Designing a minibinder against MoaD

The target is MoaD, a molybdopterin synthase subunit from Methanomicrobiales: MKIRYQTYARFVEFFGKEGDIEVIPGTTVQGFLELLTGEDEKKQSLLFDENGTVRRYVIILKNKDRILNEETDSTDLQDGDELIIYPPVSGG

Our starting binder is a helical miniprotein of 65 residues: PSLEEIIEHMTDDQREEARDILKIIYLLVGSSRRKGKLEPDTAELIIRRMRRLASIIEEGRKRAQ

Predicted structure:
């Protein structure tokens, strides 16, 4: 299934402004983000804390609805879903 | 100064950031309305973006004087 994503601000240079990724059925939001970073430790550190959880001030929306950072591992994706991935703002 | 004058005195990066901030605030508010509640951490995300936006506007306002 194909998942679309958009990024903003400083995430654009690391992940691209927009794109899509083919994923297997049952992929969670967390699984998608792990695919987006791949094995690149720098990209991983932009999205995840030391526990592998999405960093507190990173914003994830699925189809315009905010996904809480602790819910990414339990939120399934559907074909044609759109994610917005927005970084922390400067100075907090 | 007018809002137009303030915007003219922002950098290109500041204008782009301001637009992105407005878009994400709009989306977070919409999400909260559909949920029928505003989670405390979502409120904090909105407040942080509003503070950053205010900082960008104030910097442009100072340059426009």
């Amino acid at each position: 299934m194909k998942i679309r994503y958009q990024t903003y601000a400083r995430f654009v240079e690391f992940f691209g402004k927009e794109g899509d990724i083919e994923v297997i059925p049952g992929t969670t939001v967390q699984g998608f983000l792990e695919l987006l970073t791949g094995e690149d430790e720098k990209k991983q550190s932009l999205l995840f804390d030391e526990n592998g959880t999405v960093r507190r001030y990173v914003i994830i929306l699925k189809n315009k609805d905010r996904i809480l950072n602790e819910e990414t591992d339990s939120t399934d994706l559907q074909d044609g879903d759109e994610l917005i991935i927005y970084p922390p703002v400067s100075g907090g | 100064p007018s809002l137009e004058e303030i915007i003219e005195h922002m950098t290109d990066d500041q204008r782009e950031e301001a637009r992105d901030i407005l878009k994400i605030i709009y989306l977070l508010v919409g999400s909260s309305r559909r949920k029928g509640k505003l989670e405390p951490d979502t409120a904090e995300l909105i407040i942080r973006r509003m503070r950053r936006l205010a900082s960008i506007i104030e910097e442009g306002r100072k340059r426009a004087q």

The site on MoaD is a patch of strands carrying I59, L61, I84 and Y86. Loops surround it with tyrosines Y8 and Y57, nonpolar A9, L68 and V89, and charged R56, K64, D65 and R66. The binder meets this surface with its second and third helices.

Nobody has measured binding here, so every structure and effect you will hear about is a computer prediction. Each mutant is made from the best design so far, which I call the incumbent, and is compared with it. The changes are always in the binder.

We begin with D41P, near the start of the third helix, and computed binding goes down. The aspartate only grazes the target's R66. Proline rests against target L68 instead, while binder T42 and L45 stop packing against R66. A rigid ring here may shift how the helix sits over that arginine.

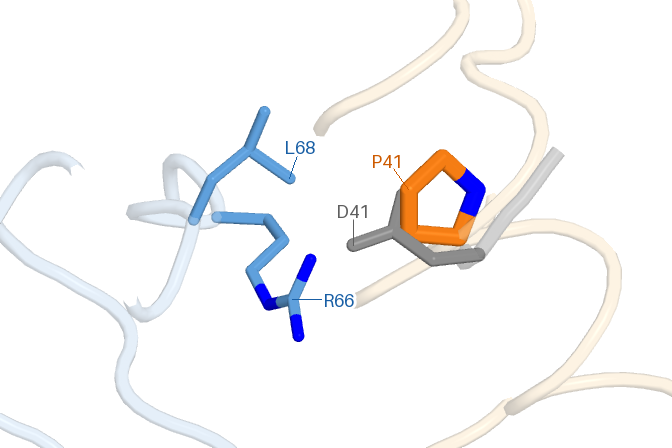
D41P is shown with the old side chain in gray, the new one in orange, and target residues R66 and L68 in blue. The close-ups each come from a single predicted structure, whose polar contacts are dashed; the discussion ignores those that don't recur across predictions.

D20Y, in the second helix, also sends computed binding down. The aspartate lies against the target's Y8 and Y86. Tyrosine keeps Y8, reaches target A9 and hydrogen bonds to Y86 through its backbone, but binder K23 loses its hydrogen bond to Y8, and binder R49 comes away from target I59 and Y86. The ring seems to find room at its neighbors' expense.

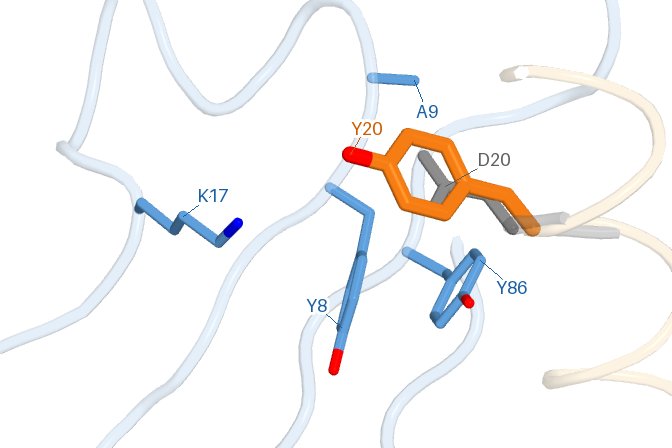
D20Y is shown with target residues Y8, A9 and Y86.

Now take D20F together with S31N, both in the second helix. Computed binding goes down sharply. In the incumbent, S31 sits against target D65 and hydrogen bonds to the backbone of R66. The mutant cannot be placed reliably on MoaD, so we have no new contacts to read, and either change could be responsible.

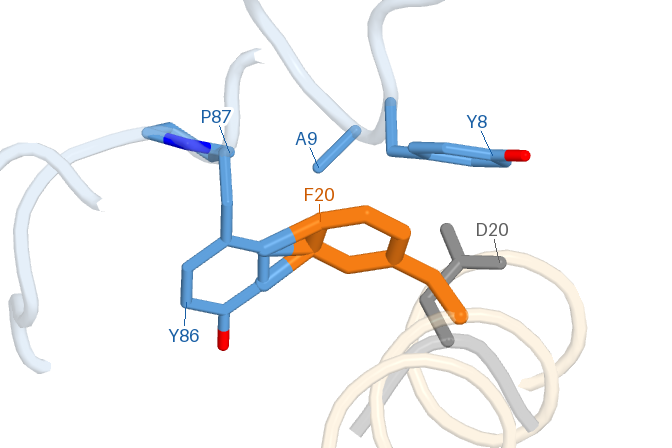
D20F is shown with target residues Y8, A9, Y86 and P87.

With D12P and D41S, computed binding goes up. Position 12, in the second helix, has no lasting contact with MoaD before or after. At 41, a glancing touch becomes a hydrogen bond from serine to the target's R66. That makes the small polar serine the likelier explanation, though the pair is never separated. This mutant becomes the incumbent, and both changes carry forward.

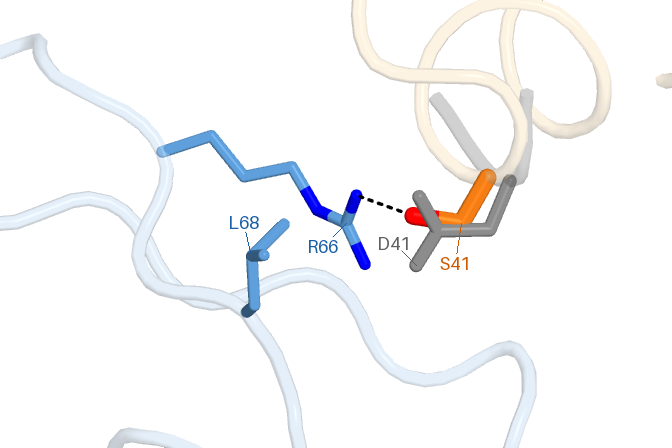
D41S is shown with target residues R66 and L68.

The next mutant combines D20N and R33L, and computed binding holds about level. Where aspartate leans on target Y8, asparagine leans on Y86 and hydrogen bonds to it through the binder's backbone. Position 33, further along the second helix, stays clear of MoaD either way. The charge at 20 appears dispensable when the size is preserved, but we keep the incumbent.

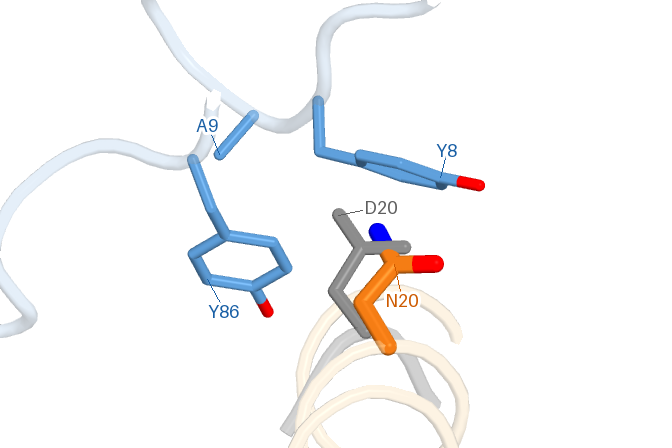
D20N is shown with target residues Y8, A9 and Y86.

In the third helix, L45S with R51S brings computed binding down. Leucine 45 spans the target's Y57, I59 and R66, whereas serine reaches only I59, and binder T42 also loses its packing against R66. Position 51 gives up just a faint contact with target G92. I would suspect the loss of leucine's nonpolar surface, although the changes come together.

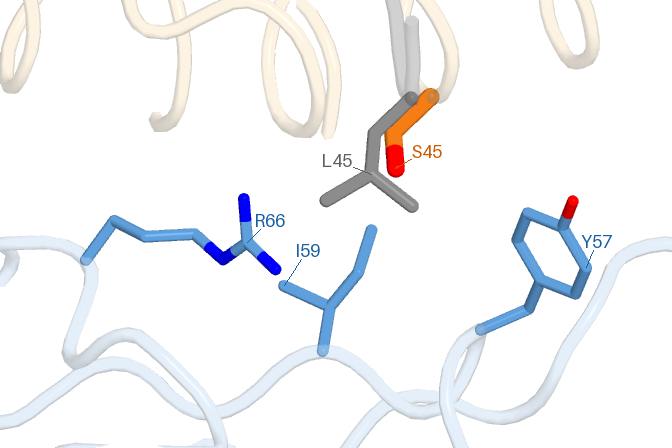
L45S is shown with target residues Y57, I59 and R66.

What about T42Y and R48I, in the same helix? Computed binding goes a long way down. Binder T42 both packs against and hydrogen bonds to target R66, and binder R48 does the same with target Y57. The prediction finds no dependable arrangement for the mutant, so this result alone cannot tell us which change matters.

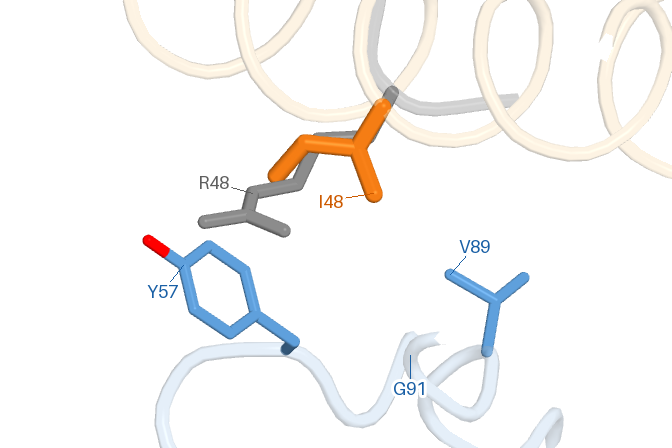
R48I is shown with target residues Y57, V89 and G91.

Back in the second helix, K23V with I24Y drives computed binding far down. The lysine lies along target Y8 and hydrogen bonds to it, and the isoleucine covers target I59 and Y86. Again there is no trustworthy complex to inspect. Valine's side chain cannot make that hydrogen bond, and tyrosine may be too large to fit over the strands.

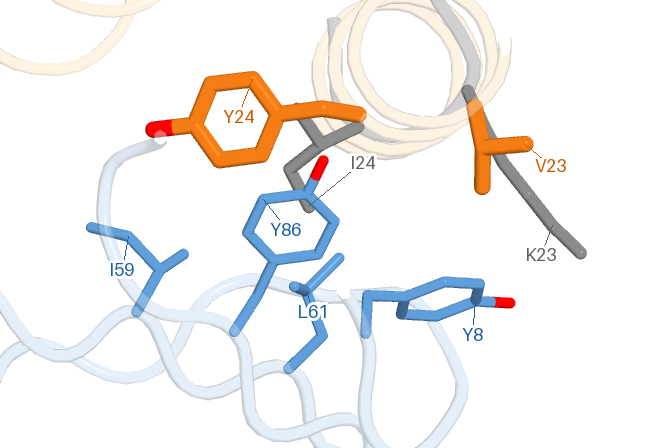
I24Y and K23V are shown with target residues Y8, I59, L61 and Y86.

E5T leaves computed binding essentially unchanged. This position is in the first helix, and neither glutamate nor threonine makes a persistent contact with MoaD, which probably explains the result. The incumbent stays.

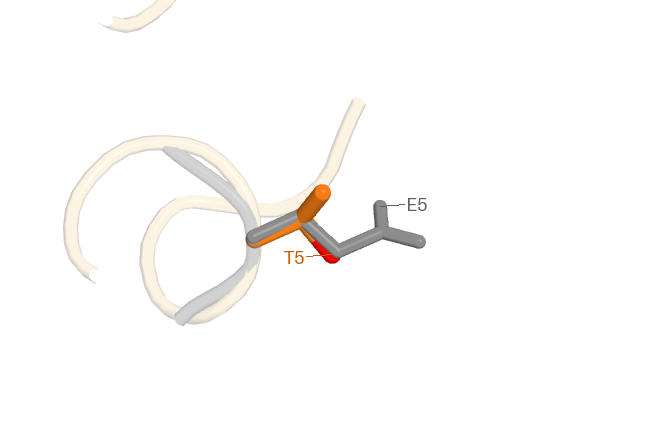
E5T is shown, with no target residue near enough to draw.

Now we see R48I alone, and computed binding hardly moves. Isoleucine gives up arginine's hydrogen bond to target Y57, but still lies against the ring and also reaches target V89, so nonpolar contact seems an adequate substitute. The change is not kept, but it suggests that the earlier pair suffers from T42Y, alone or in combination.

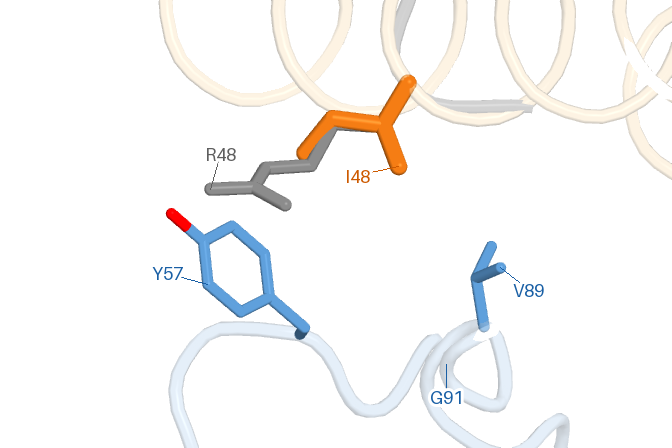
R48I is shown beside the target's Y57, V89 and G91.

Pair D20W with R34D, and computed binding goes down steeply. Tryptophan trades target Y8 for A9 and Y86. Arginine 34, late in the second helix, has a salt bridge to target D65 and a hydrogen bond to the backbone of K64; aspartate keeps neither, and its charge may repel D65. Binder E39 also leaves target L68, and binder T42 and L45 lose their packing against R66. Both changes are plausible causes.

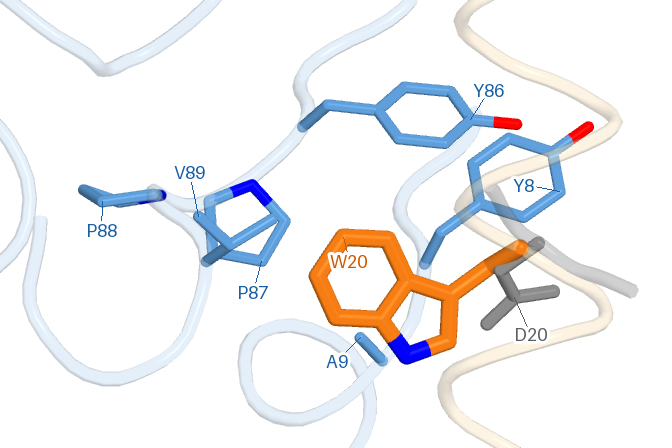
D20W is shown with target residues including Y8, A9 and Y86.

Next is I24A, and computed binding goes up. Isoleucine touches target I59 and Y86. Alanine lets go of I59 but stays against Y86, and its backbone now hydrogen bonds to that tyrosine. One turn along, binder L27 gains the target's L61 and I84. The smaller side chain probably lets the helix settle closer, bringing its neighbor onto the nonpolar strands. This is our new incumbent.

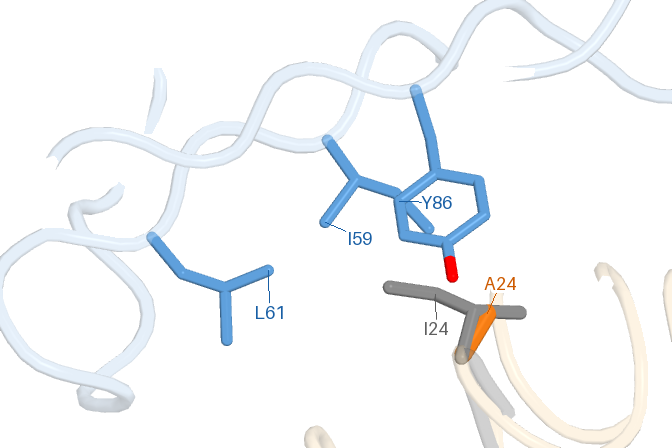
I24A is shown with target residues I59, L61 and Y86.

L28R and R34N together take computed binding far down. Leucine 28, in the second helix, rests on target I59 and R66, while binder R34 holds target K64 and D65. No reliable placement emerges for the mutant. A positive charge between a nonpolar residue and an arginine could be costly, as could losing the salt bridge, and we cannot separate the two.

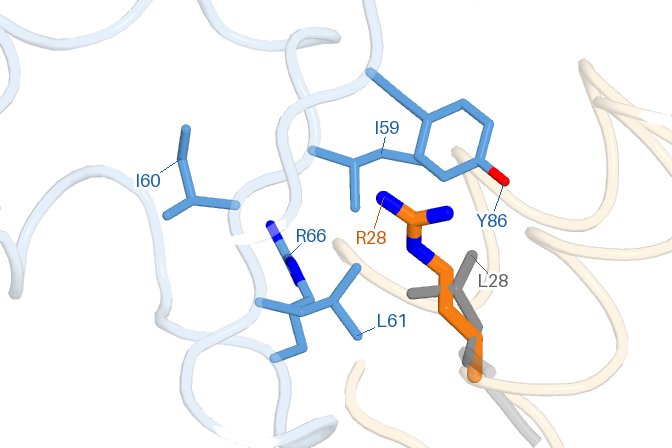
L28R is laid onto the earlier design's pose, with target residues including I59, L61, R66 and Y86.

With A24I and L45A, computed binding again goes down by a wide margin. Restoring isoleucine removes the backbone hydrogen bond from position 24 to target Y86, and binder L27 loses target L61 and I84. Alanine at 45 keeps target I59 but falls short of Y57 and R66. We appear to be undoing the earlier gain while also thinning the third helix's packing.

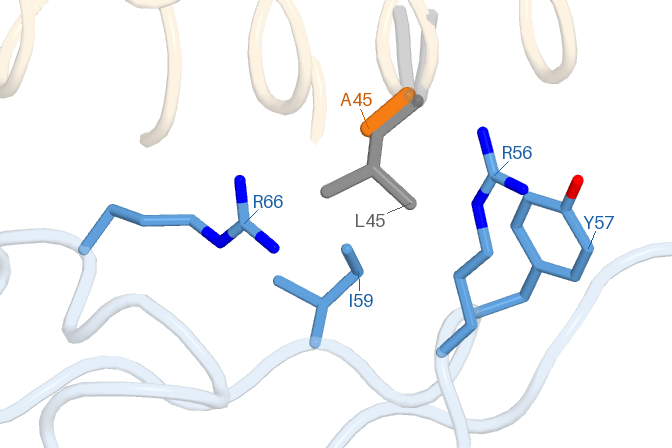
L45A is shown with target residues R56, Y57, I59 and R66.

A24Y on its own sends computed binding sharply down. In place of alanine's close fit against target Y86, we get a complex too uncertain to interpret. Still, alanine fares better than isoleucine, and tyrosine far worse than alanine, which suggests there is little room at this position.

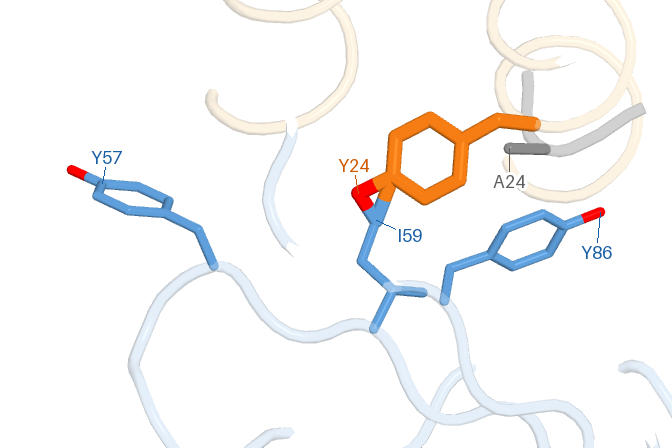
A24Y is shown with target residues Y57, I59 and Y86.

For R49L, in the third helix, computed binding stays about the same. Arginine lies against target I59 and V89 and hydrogen bonds to the backbone of P87, whereas leucine sits on Y86. The binder's backbone hydrogen bond to Y86 is lost at A24 and gained at I21, and binder L27 loses target L61 and K64. Gains and losses may cancel, and the incumbent stands.

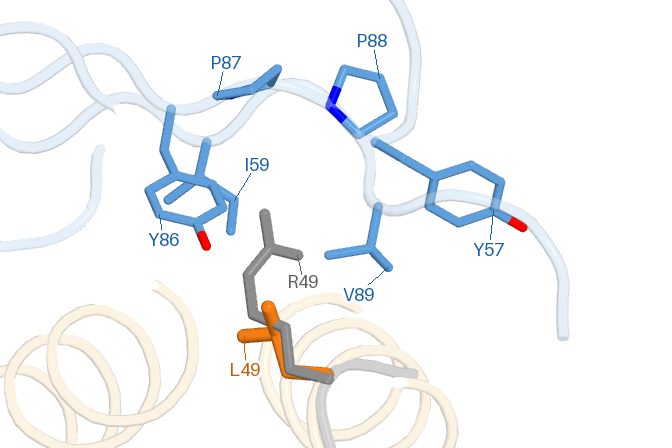
R49L is shown with target residues including I59, Y86, P87 and V89.

At the same position, R49N moves computed binding up. Asparagine only brushes target I59 and V89, and the bond to P87 is gone. Binder I21 now reaches V89, but binder L27 loses target K64 and binder R48 loses target G92. These contacts do not readily explain the improvement. The mutant takes over as incumbent.

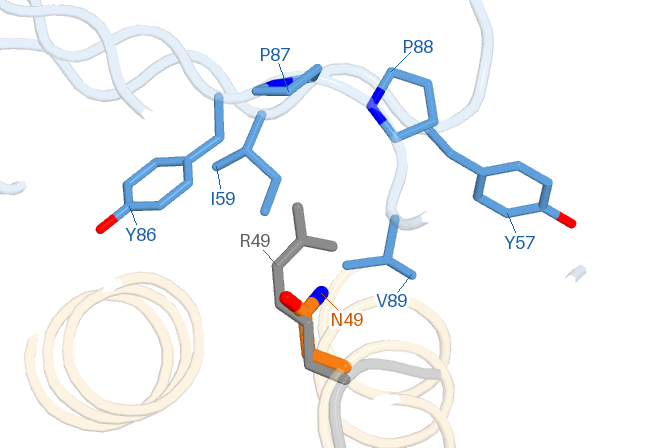
R49N is shown with target residues including I59, Y86, P87 and V89.

With L45W, computed binding goes down heavily. Tryptophan keeps leucine's contacts with target Y57 and I59, adds Y86 and hydrogen bonds to the backbone of Y57. But it gives up target R66, binder T42 stops packing there too, and binder L27 loses target I84. The large ring may wedge the helices out of position.

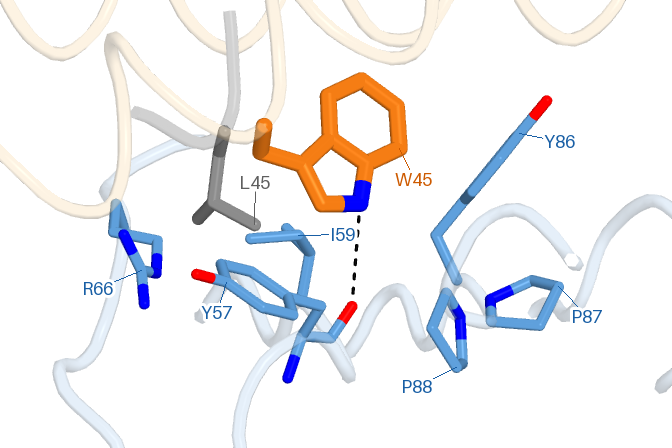
L45W is shown with target residues including Y57, I59, R66 and Y86.

The best design therefore carries D12P, I24A, D41S and R49N. Its computed binding is far above that of the start, and its interface is predicted with confidence.

Here is its sequence: PSLEEIIEHMTPDQREEARDILKAIYLLVGSSRRKGKLEPSTAELIIRNMRRLASIIEEGRKRAQ

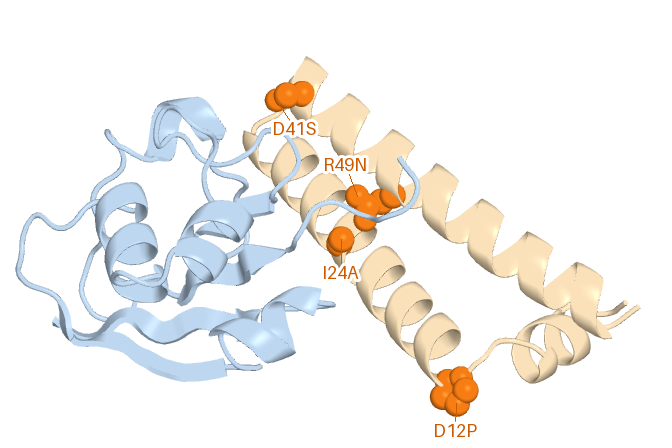
The whole final complex is shown with the target in pale blue, the binder in pale orange, and the side chains that differ from the start as orange spheres.

So what does MoaD want from a binder? Along the second helix, the predictions favor a small residue at 24 against target Y86, with leucines at 27 and 28 covering the target's L61, I84 and I59. Binder K23 holds target Y8, and position 20 suits a compact aspartate or, apparently, asparagine. Binder S31, R34 and K35 supply hydrogen bonds and a salt bridge to the target loop from K64 to R66, although none of them is tested alone.

Along the third helix, the predictions favor small hydroxyl side chains at 41 and 42 for target R66, and a medium-sized leucine at 45 spanning target Y57, I59 and R66. Binder E44, never varied, pairs with target R56. Position 48 accepts arginine or isoleucine, and at 49 asparagine does better than arginine or leucine.

The predictions argue against aromatic rings at 20, 24 and 45. On the less direct evidence of paired changes, they also discourage tyrosine at 42, a very small residue at 45, arginine at 28 and giving up R34. Above all, judge a side chain by what happens to its neighbors, because here a residue can gain contacts of its own while computed binding goes down.